Engineer: How does an antibody grip a site where nonpolar side chains lie among acidic residues and exposed loop backbone? The target is a putative restriction endonuclease domain-containing protein from Cyanobacteriota.

Target: MGNTYTTGFPQHINMSFFLRLPWPEGEPHAYCSHESAEYLADLLGKRAAIRQAKPITLPNDSEPEPDIAIVQRLGREYREHHPYPENIFWLIEYANSSLEKDLERKSKIYAEAGILEYWVVNLKKLHLVVFREILDGEYATKLTLTAGTIQPLAFPDISIAVEQIINS

Starting Fv: VH: EVQLVESGGGLVQPGGSLRLSCAASGFTADNSIAHWVRQAPGKGLEWVASIVLSSGLTYYADSVKGRFTISADTSKNTAYLQMNSLRAEDTAVYYCARTSFSDSGGIYQGFHYWGQGTLVTVSS VL: DIQMTQSPSSLSASVGDRVTITCRASQSINNYLAWYQQKPGKAPKLLIYSASTLQSGVPSRFSGSRSGTDFTLTISSLQPEDFATYYCQQNFIGSPWYTFGQGTKVEIK

Here is the predicted structure of the unmutated complex.
């Protein structure tokens, strides 16, 4: 009686240790960001490192924390510094409609920093905005995608299903 | 070892067309980009077009967009450049080149392999 | 468009000299810069990529460096076989995707 029960004080076996309810429908940002990171990690393998909500370092020493940063796999070097723009293949930010304009304005900061590619996902409108091809501190190319595939500039051999990113 | 051999160059009148070929041998993985780079007589290098062999995605310099079409036949390990509406300023040696994706970020590593070039002369 | 400006356009040097060639980008391109050597009548050959990484099989007398938008190719001790024209290339994948500098001709005295 006491033997198994006291070890289970368990935090795990008494009536207070229920399984959590499924991820709430009201948290699409956290769920989709995580699912996209797993999808990208599977596609890219050891060719890149995937960082979720971790800082990057921009030239003016600001340290934003994008939802997903796909970076060079530099291992223990990242114990000494955050990824710099030359270490970053591309960034992804997730938004609902109220945040999308703020994240699209952020594109100028990333373009000026020399980050080659930047994606903004609108989880309510279910579209992907892709910024790429920097000219004079701005992205010269902006695509809006709802389906099909896209190849990131750094890995043009990798086809990413848009629906996997916007409907994770 | 990779070897690239261009062919299809020659003399053509303004407004004419030519198709260049670049045959690769020594096996190249599907994870490469084929490029065309031209060099006018006595001038520097100018990038013309690129194609990602695995996806078929294409990119063009503004000077040739709408007139040139890059393509590939991966079963023959061959890239092509269809050149239409040729102009005198298109006269150059045309090189094919390849970038390999064996490492992460390979697209940023420049052009690893080059052919010996084929001359295109556009002359009235 | 992203432009690459090389200097000098030509130079003469003696065997054993240290030679420097400079390439300036019209905007930030991070370290996405390559150097090529082209000998007369031959195709270009990749020497350096990512500003400073030596391509396999290239002699260690060649090196590259970056300071902001200024990039330098250095030949530490010029050899007779180094007579060639040298080109930089941005491969930042901006607009346009690739741009070569005008070239620098190196002549042996």
């Amino acid at each position: 009686m006491g033997n198994t029960y006291t070890t289970g004080f368990p935090q795990h076996i008494n009536m207070s240790f229920f399984l959590r309810l499924p991820w709430p429908e009201g948290e699409p940002h956290a769920y989709c960001s995580h699912e996209s990171a797993e999808y990208l990690a599977d596609l890219l393998g050891k060719r890149a490192a995937i960082r979720q909500a971790k800082p990057i370092t921009l030239p003016n020493d600001s340290e934003p924390e994008p939802d997903i940063a796909i970076v060079q796999r530099l291992g223990r070097e990242y114990r000494e510094h955050h990824p710099y723009p030359e270490n970053i293949f591309w960034l992804i930010e997730y938004a609902n409609s109220s945040l999308e304009k703020d994240l699209e304005r952020k594109s100028k900061i990333y373009a000026e920093a020399g980050i080659l590619e930047y994606w903004v996902v609108n989880l309510k409108k279910l579209h992907l905005v892709v910024f790429r091809e920097i000219l004079d501190g701005e992205y010269a190319t902006k695509l809006t995608l709802t389906a099909g595939t896209i190849q990131p500039l750094a890995f043009p051999d990798i086809s990413i299903a848009v629906e996997q990113i916007i409907n994770s | 070892e990779v070897q690239l051999v261009e062919s299809g160059g020659g003399l053509v009148q303004p407004g004419g067309s030519l198709r260049l070929s670049c045959a690769a041998s020594g096996f190249t993985a599907d994870n490469s980009i084929a490029h065309w780079v031209r060099q006018a007589p006595g001038k520097g290098l100018e990038w013309v077009a690129s194609i990602v062999l695995s996806s078929g995605l294409t990119y063009y310099a503004d000077s040739v967009k709408g007139r040139f079409t890059i393509s590939a036949d991966t079963s023959k390990n061959t890239a092509y450049l269809q050149m239409n509406s040729l102009r005198a300023e298109d006269t150059a040696v045309y090189y094919c080149a390849r970038t390999s994706f064996s490492d992460s970020g390979g697209i940023y590593q420049g052009f690893h392999y080059w052919g010996q070039g084929t001359l295109v002369t556009v002359s009235s | 468009d992203i432009q690459m400006t090389q200097s000098p356009s030509s130079l003469s040097a003696s065997v054993g000299d240290r030679v420097t060639i400079t390439c300036r980008a019209s905007q930030s391109i991070n370290n996405y810069l390559a150097w090529y050597q082209q000998k007369p009548g031959k195709a270009p050959k990749l020497l350096i990529y990512s500003a400073s990484t030596l391509q396999s099989g290239v002699p260690s007398r060649f090196s590259g460096s970056r300071s902001g938008t200024d990039f330098t190719l250095t030949i530490s001790s010029l050899q007779p076989e180094d007579f060639a024209t040298y080109y930089c290339q941005q491969n930042f994948i901006g607009s346009p995707w690739y741009t070569f500098g005008q070239g620098t001709k190196v002549e042996i005295k």

Analyst: Every structure and binding effect here is computed, not measured. HC and LC mark the binder's heavy and light chains, each numbered sequentially; unprefixed residues are the target's.

Engineer: LC I93 rests against L153. What about I to G at position 93?

Analyst: It is predicted to be severely damaging. No reliable pose emerges, perhaps because glycine removes nonpolar contact and loosens the loop.

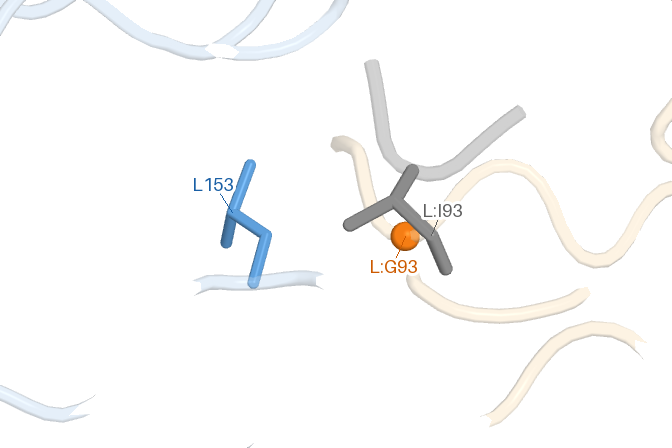
LC I to G at position 93 beside L153, with old side chain gray, new orange and target blue. Throughout, dashed lines are the polar contacts of just the one model drawn; the text counts only contacts that most of the models share.

Engineer: HC L57 meets Q151. And L to V at position 57?

Analyst: Predicted to be neutral. Valine hardly reaches Q151, suggesting that contact matters little. Only improvements replace our running best, the template.

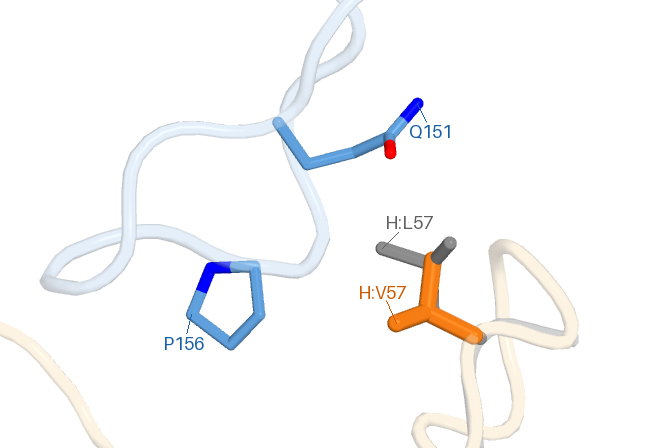
HC L to V at position 57, near Q151 and P156.

Engineer: Now HC F to Y at position 101, on P156 and D157, with LC I to L at position 93, on L153?

Analyst: The design ranks about level. Tyrosine keeps both contacts, plausibly through its similar ring, while leucine grazes E133 and L153.

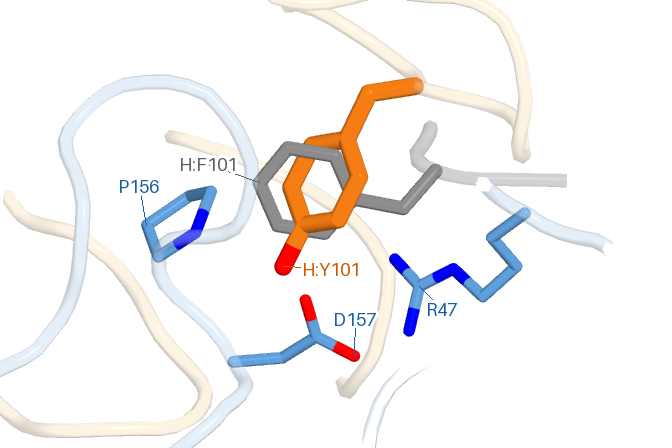
HC F to Y at position 101, near R47, P156 and D157.

Engineer: LC F92 covers G114, L116 and I134. What does F to R at position 92 do?

Analyst: Predicted affinity decreases. Arginine retains L116 and hydrogen-bonds to the I134 backbone, apparently a poor exchange for the ring's nonpolar coverage.

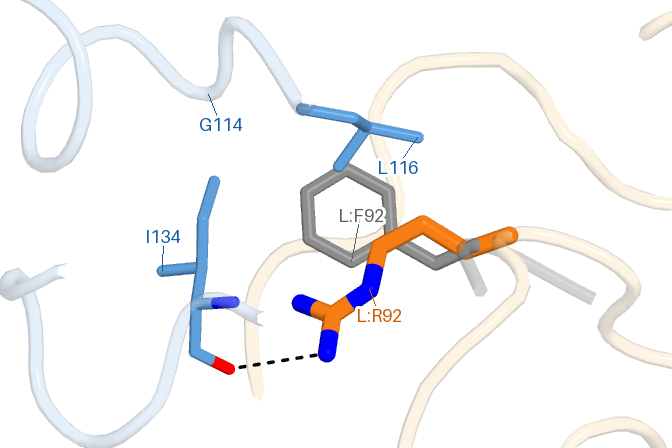
LC F to R at position 92, near G114, L116 and I134.

Engineer: LC N30 touches E86 and hydrogen-bonds to the G114 backbone; LC N31 skims E86. What about N to Y at position 30 with N to T at position 31?

Analyst: That ranks far worse. Without a dependable pose, contacts cannot explain why.

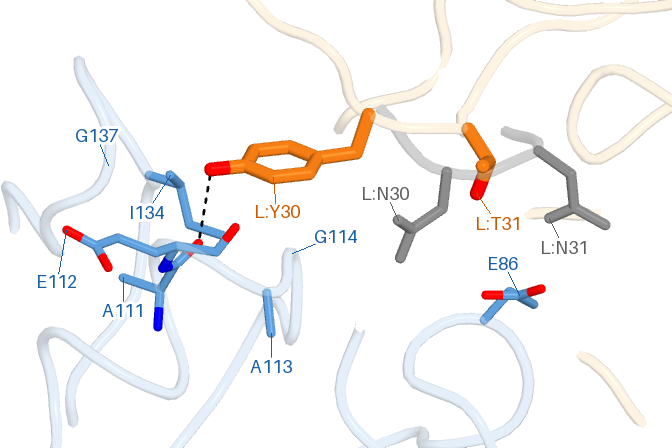
LC N to Y at position 30 and N to T at position 31, near E86 and G114.

Engineer: And LC N to L at position 30 alone, at that same spot?

Analyst: It is predicted to be beneficial, and becomes the template. Leucine gives up the hydrogen bond but lies against P85, E86 and G114, where nonpolar contact probably compensates.

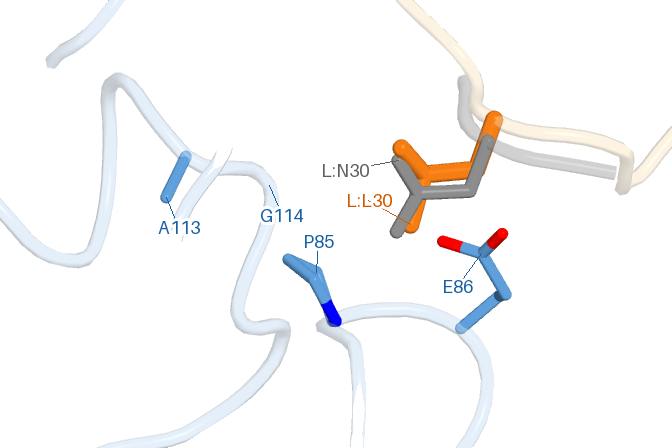
LC N to L at position 30, near P85, E86 and G114.

Engineer: HC S54 contacts D157, HC S55 meets Q151 and hydrogen-bonds to the P156 backbone, and HC Y108 covers L116 and A154. Take S to R at position 54, S to T at position 55 and Y to F at position 108.

Analyst: Predicted affinity increases, and all three carry forward. Arginine stays against acidic D157, threonine adds D157, and phenylalanine adds F89. Charge pairing or fuller packing may help, but no substitution is isolated.

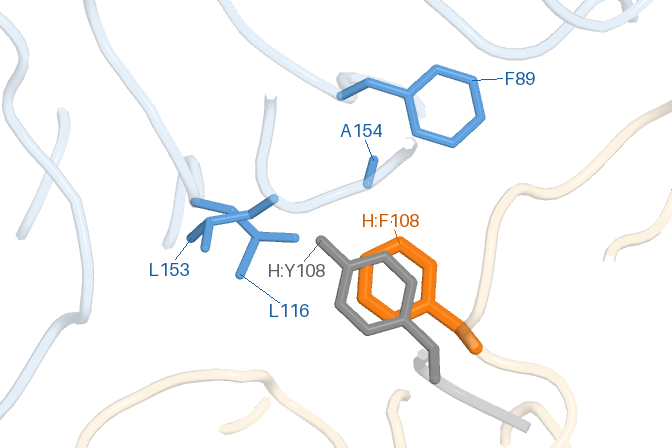
HC Y to F at position 108, near F89, L116 and A154.

Engineer: What about LC L to Y at position 30, where leucine meets P85, E86 and G114?

Analyst: It is predicted to diminish binding. Tyrosine adds a hydrogen bond to the A113 backbone, but LC W97 loses its bond to E133, and neighboring packing thins. The ring may displace LC CDR3.

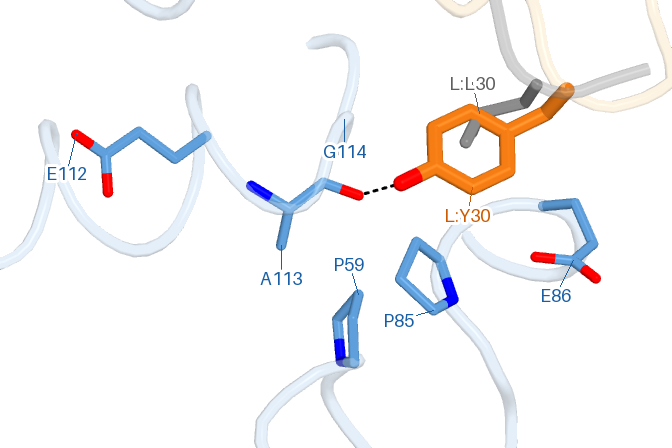
LC L to Y at position 30, near E86, A113 and G114.

Engineer: Consider HC F to A at position 101, on P156 and D157; LC Q to Y at position 27, on L135 and the D136 backbone; and LC Y to I at position 32, on L116.

Analyst: Together they are predicted to be strongly deleterious. Alanine leaves both partners, tyrosine keeps L135 without glutamine's hydrogen bond, and isoleucine scarcely reaches L116. The losses probably accumulate.

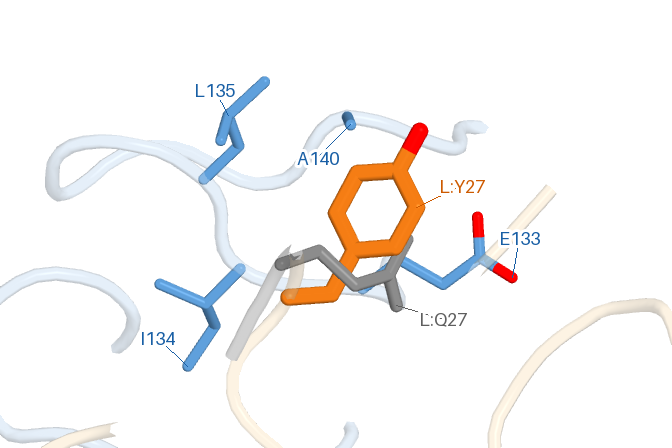
LC Q to Y at position 27 near I134 and L135, with the old binder overlaid on the new pose.

Engineer: And LC L to V at position 30, against P85, E86 and G114?

Analyst: Predicted to be tolerated, without gain. Valine loses P85, but its remaining packing seems sufficient.

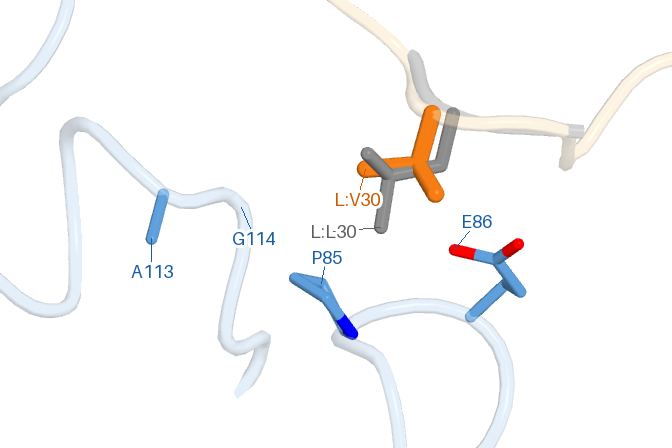
LC L to V at position 30, near P85, E86 and G114.

Engineer: Suppose that leucine reverts, LC L to N at position 30, alongside HC F to L at position 101, on P156 and D157?

Analyst: The ranking hardly moves. Asparagine regains its G114 bond; HC L101 keeps both partners, and its backbone hydrogen-bonds to R47. A gain there might offset the reversion.

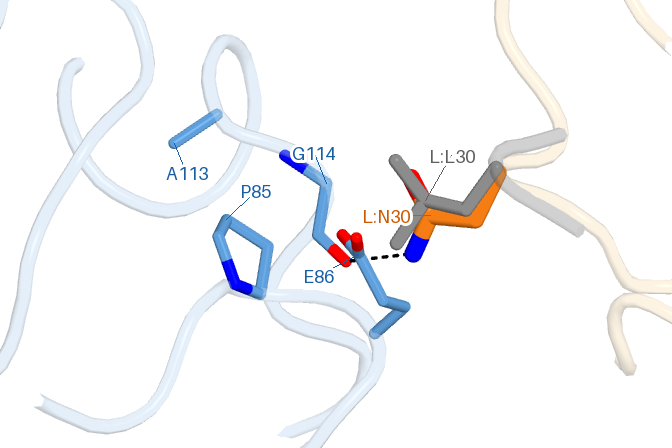
LC L to N at position 30, near E86 and G114.

Engineer: What about that same HC F to L at position 101 with LC I to L at position 93, on L153?

Analyst: This pair is predicted to be advantageous and joins the template. LC L93 holds L153, HC L101 and HC S104 hydrogen-bond to R47, and HC N31 reaches D157. The smaller side chain may let HC CDR3 settle, though neither substitution appears alone.

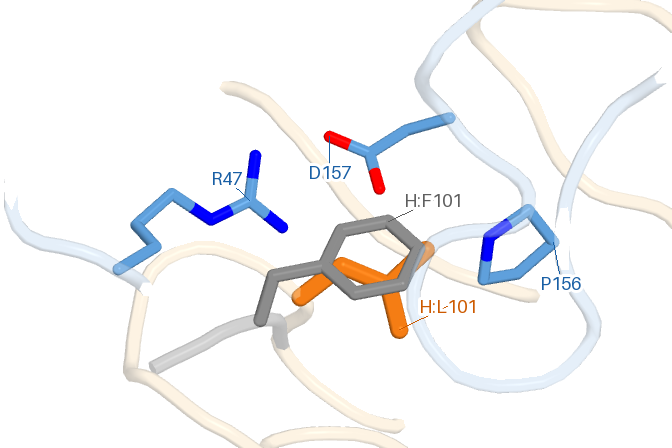
HC F to L at position 101, near R47, P156 and D157.

Engineer: HC T55 contacts Q151, D157 and the P156 backbone; HC D103 brushes R47. How about T to D at position 55 with D to S at position 103?

Analyst: Predicted affinity decreases sharply. The pose shifts and the P156 hydrogen bond disappears, while serine still only brushes R47. Repulsion between the new aspartate and D157 is a plausible cause.

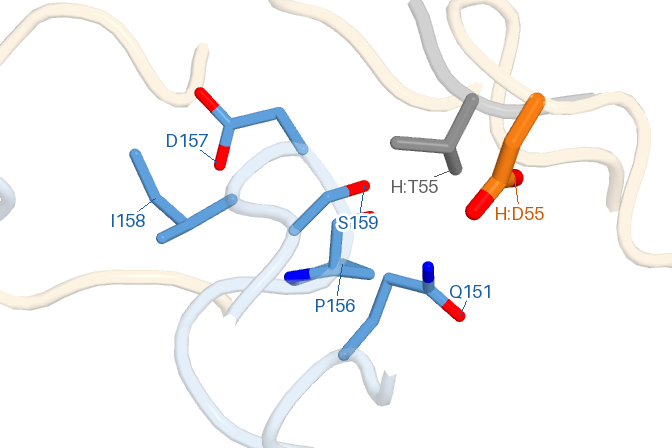
HC T to D at position 55, near Q151, P156 and D157.

Engineer: Take HC S to G at position 104, bonded to R47; LC L to R at position 30, on P85, E86 and G114; and LC N to S at position 31, skimming E86.

Analyst: The combination is predicted to be neutral. Glycine loses the R47 bond, while arginine forms a salt bridge and serine a hydrogen bond with E86. These may cancel.

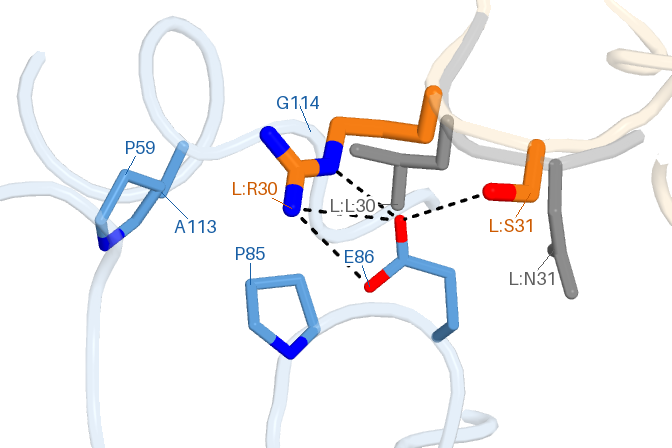
LC L to R at position 30 and N to S at position 31, near E86.

Engineer: And HC R to S at position 54, on D157; HC I to V at position 107, on A154 and P156; and LC S to P at position 95, on L135 and the I134 backbone?

Analyst: It ranks alongside the template. Serine nearly leaves D157, valine keeps both partners, and proline meets E133 and L135 without the backbone hydrogen bond. The arginine appears dispensable here.

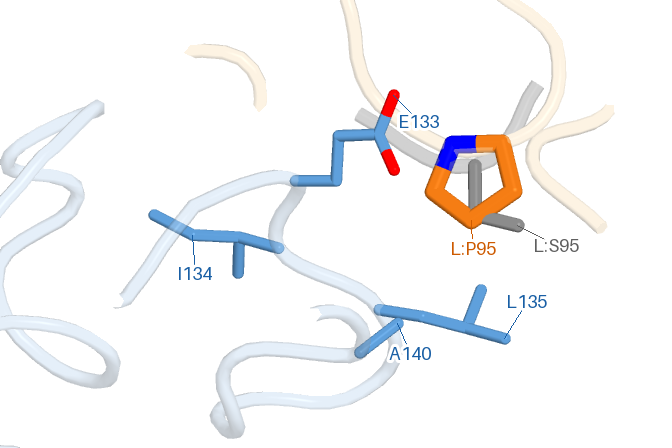
LC S to P at position 95, near E133, I134 and L135.

Engineer: Which design leads overall?

Analyst: The one carrying HC R54, T55, L101 and F108 with LC L30 and L93. It ranks far better than the start, with a confidently predicted interface.

Sequence: VH: EVQLVESGGGLVQPGGSLRLSCAASGFTADNSIAHWVRQAPGKGLEWVASIVLRTGLTYYADSVKGRFTISADTSKNTAYLQMNSLRAEDTAVYYCARTSLSDSGGIFQGFHYWGQGTLVTVSS VL: DIQMTQSPSSLSASVGDRVTITCRASQSILNYLAWYQQKPGKAPKLLIYSASTLQSGVPSRFSGSRSGTDFTLTISSLQPEDFATYYCQQNFLGSPWYTFGQGTKVEIK

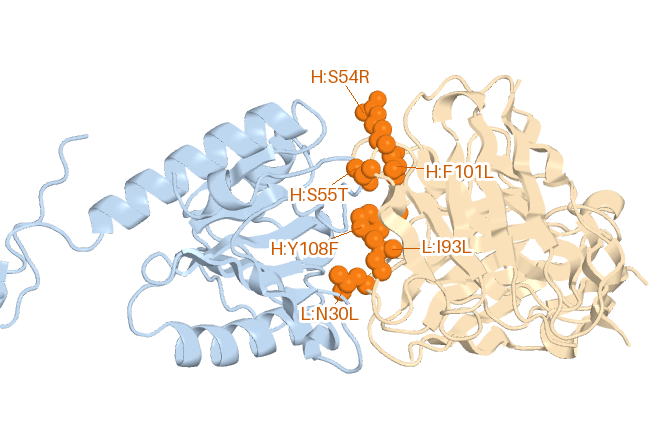
The final complex, target pale blue and binder pale orange, with substituted side chains as orange spheres.

Engineer: So what does this target want?

Analyst: The predictions favor nonpolar packing edged with hydrogen bonds: aromatic rings at LC 92 and HC 108 over L116, a branched aliphatic at LC 93 on L153, and leucine or valine at LC 30. Near P156 and D157, they favor leucine at HC 101 and a small, uncharged hydrogen-bond donor at HC 55, though the HC preferences rest on combined substitutions. They disfavor glycine at LC 93, arginine at LC 92, tyrosine at LC 30 and, probably, an acid at HC 55.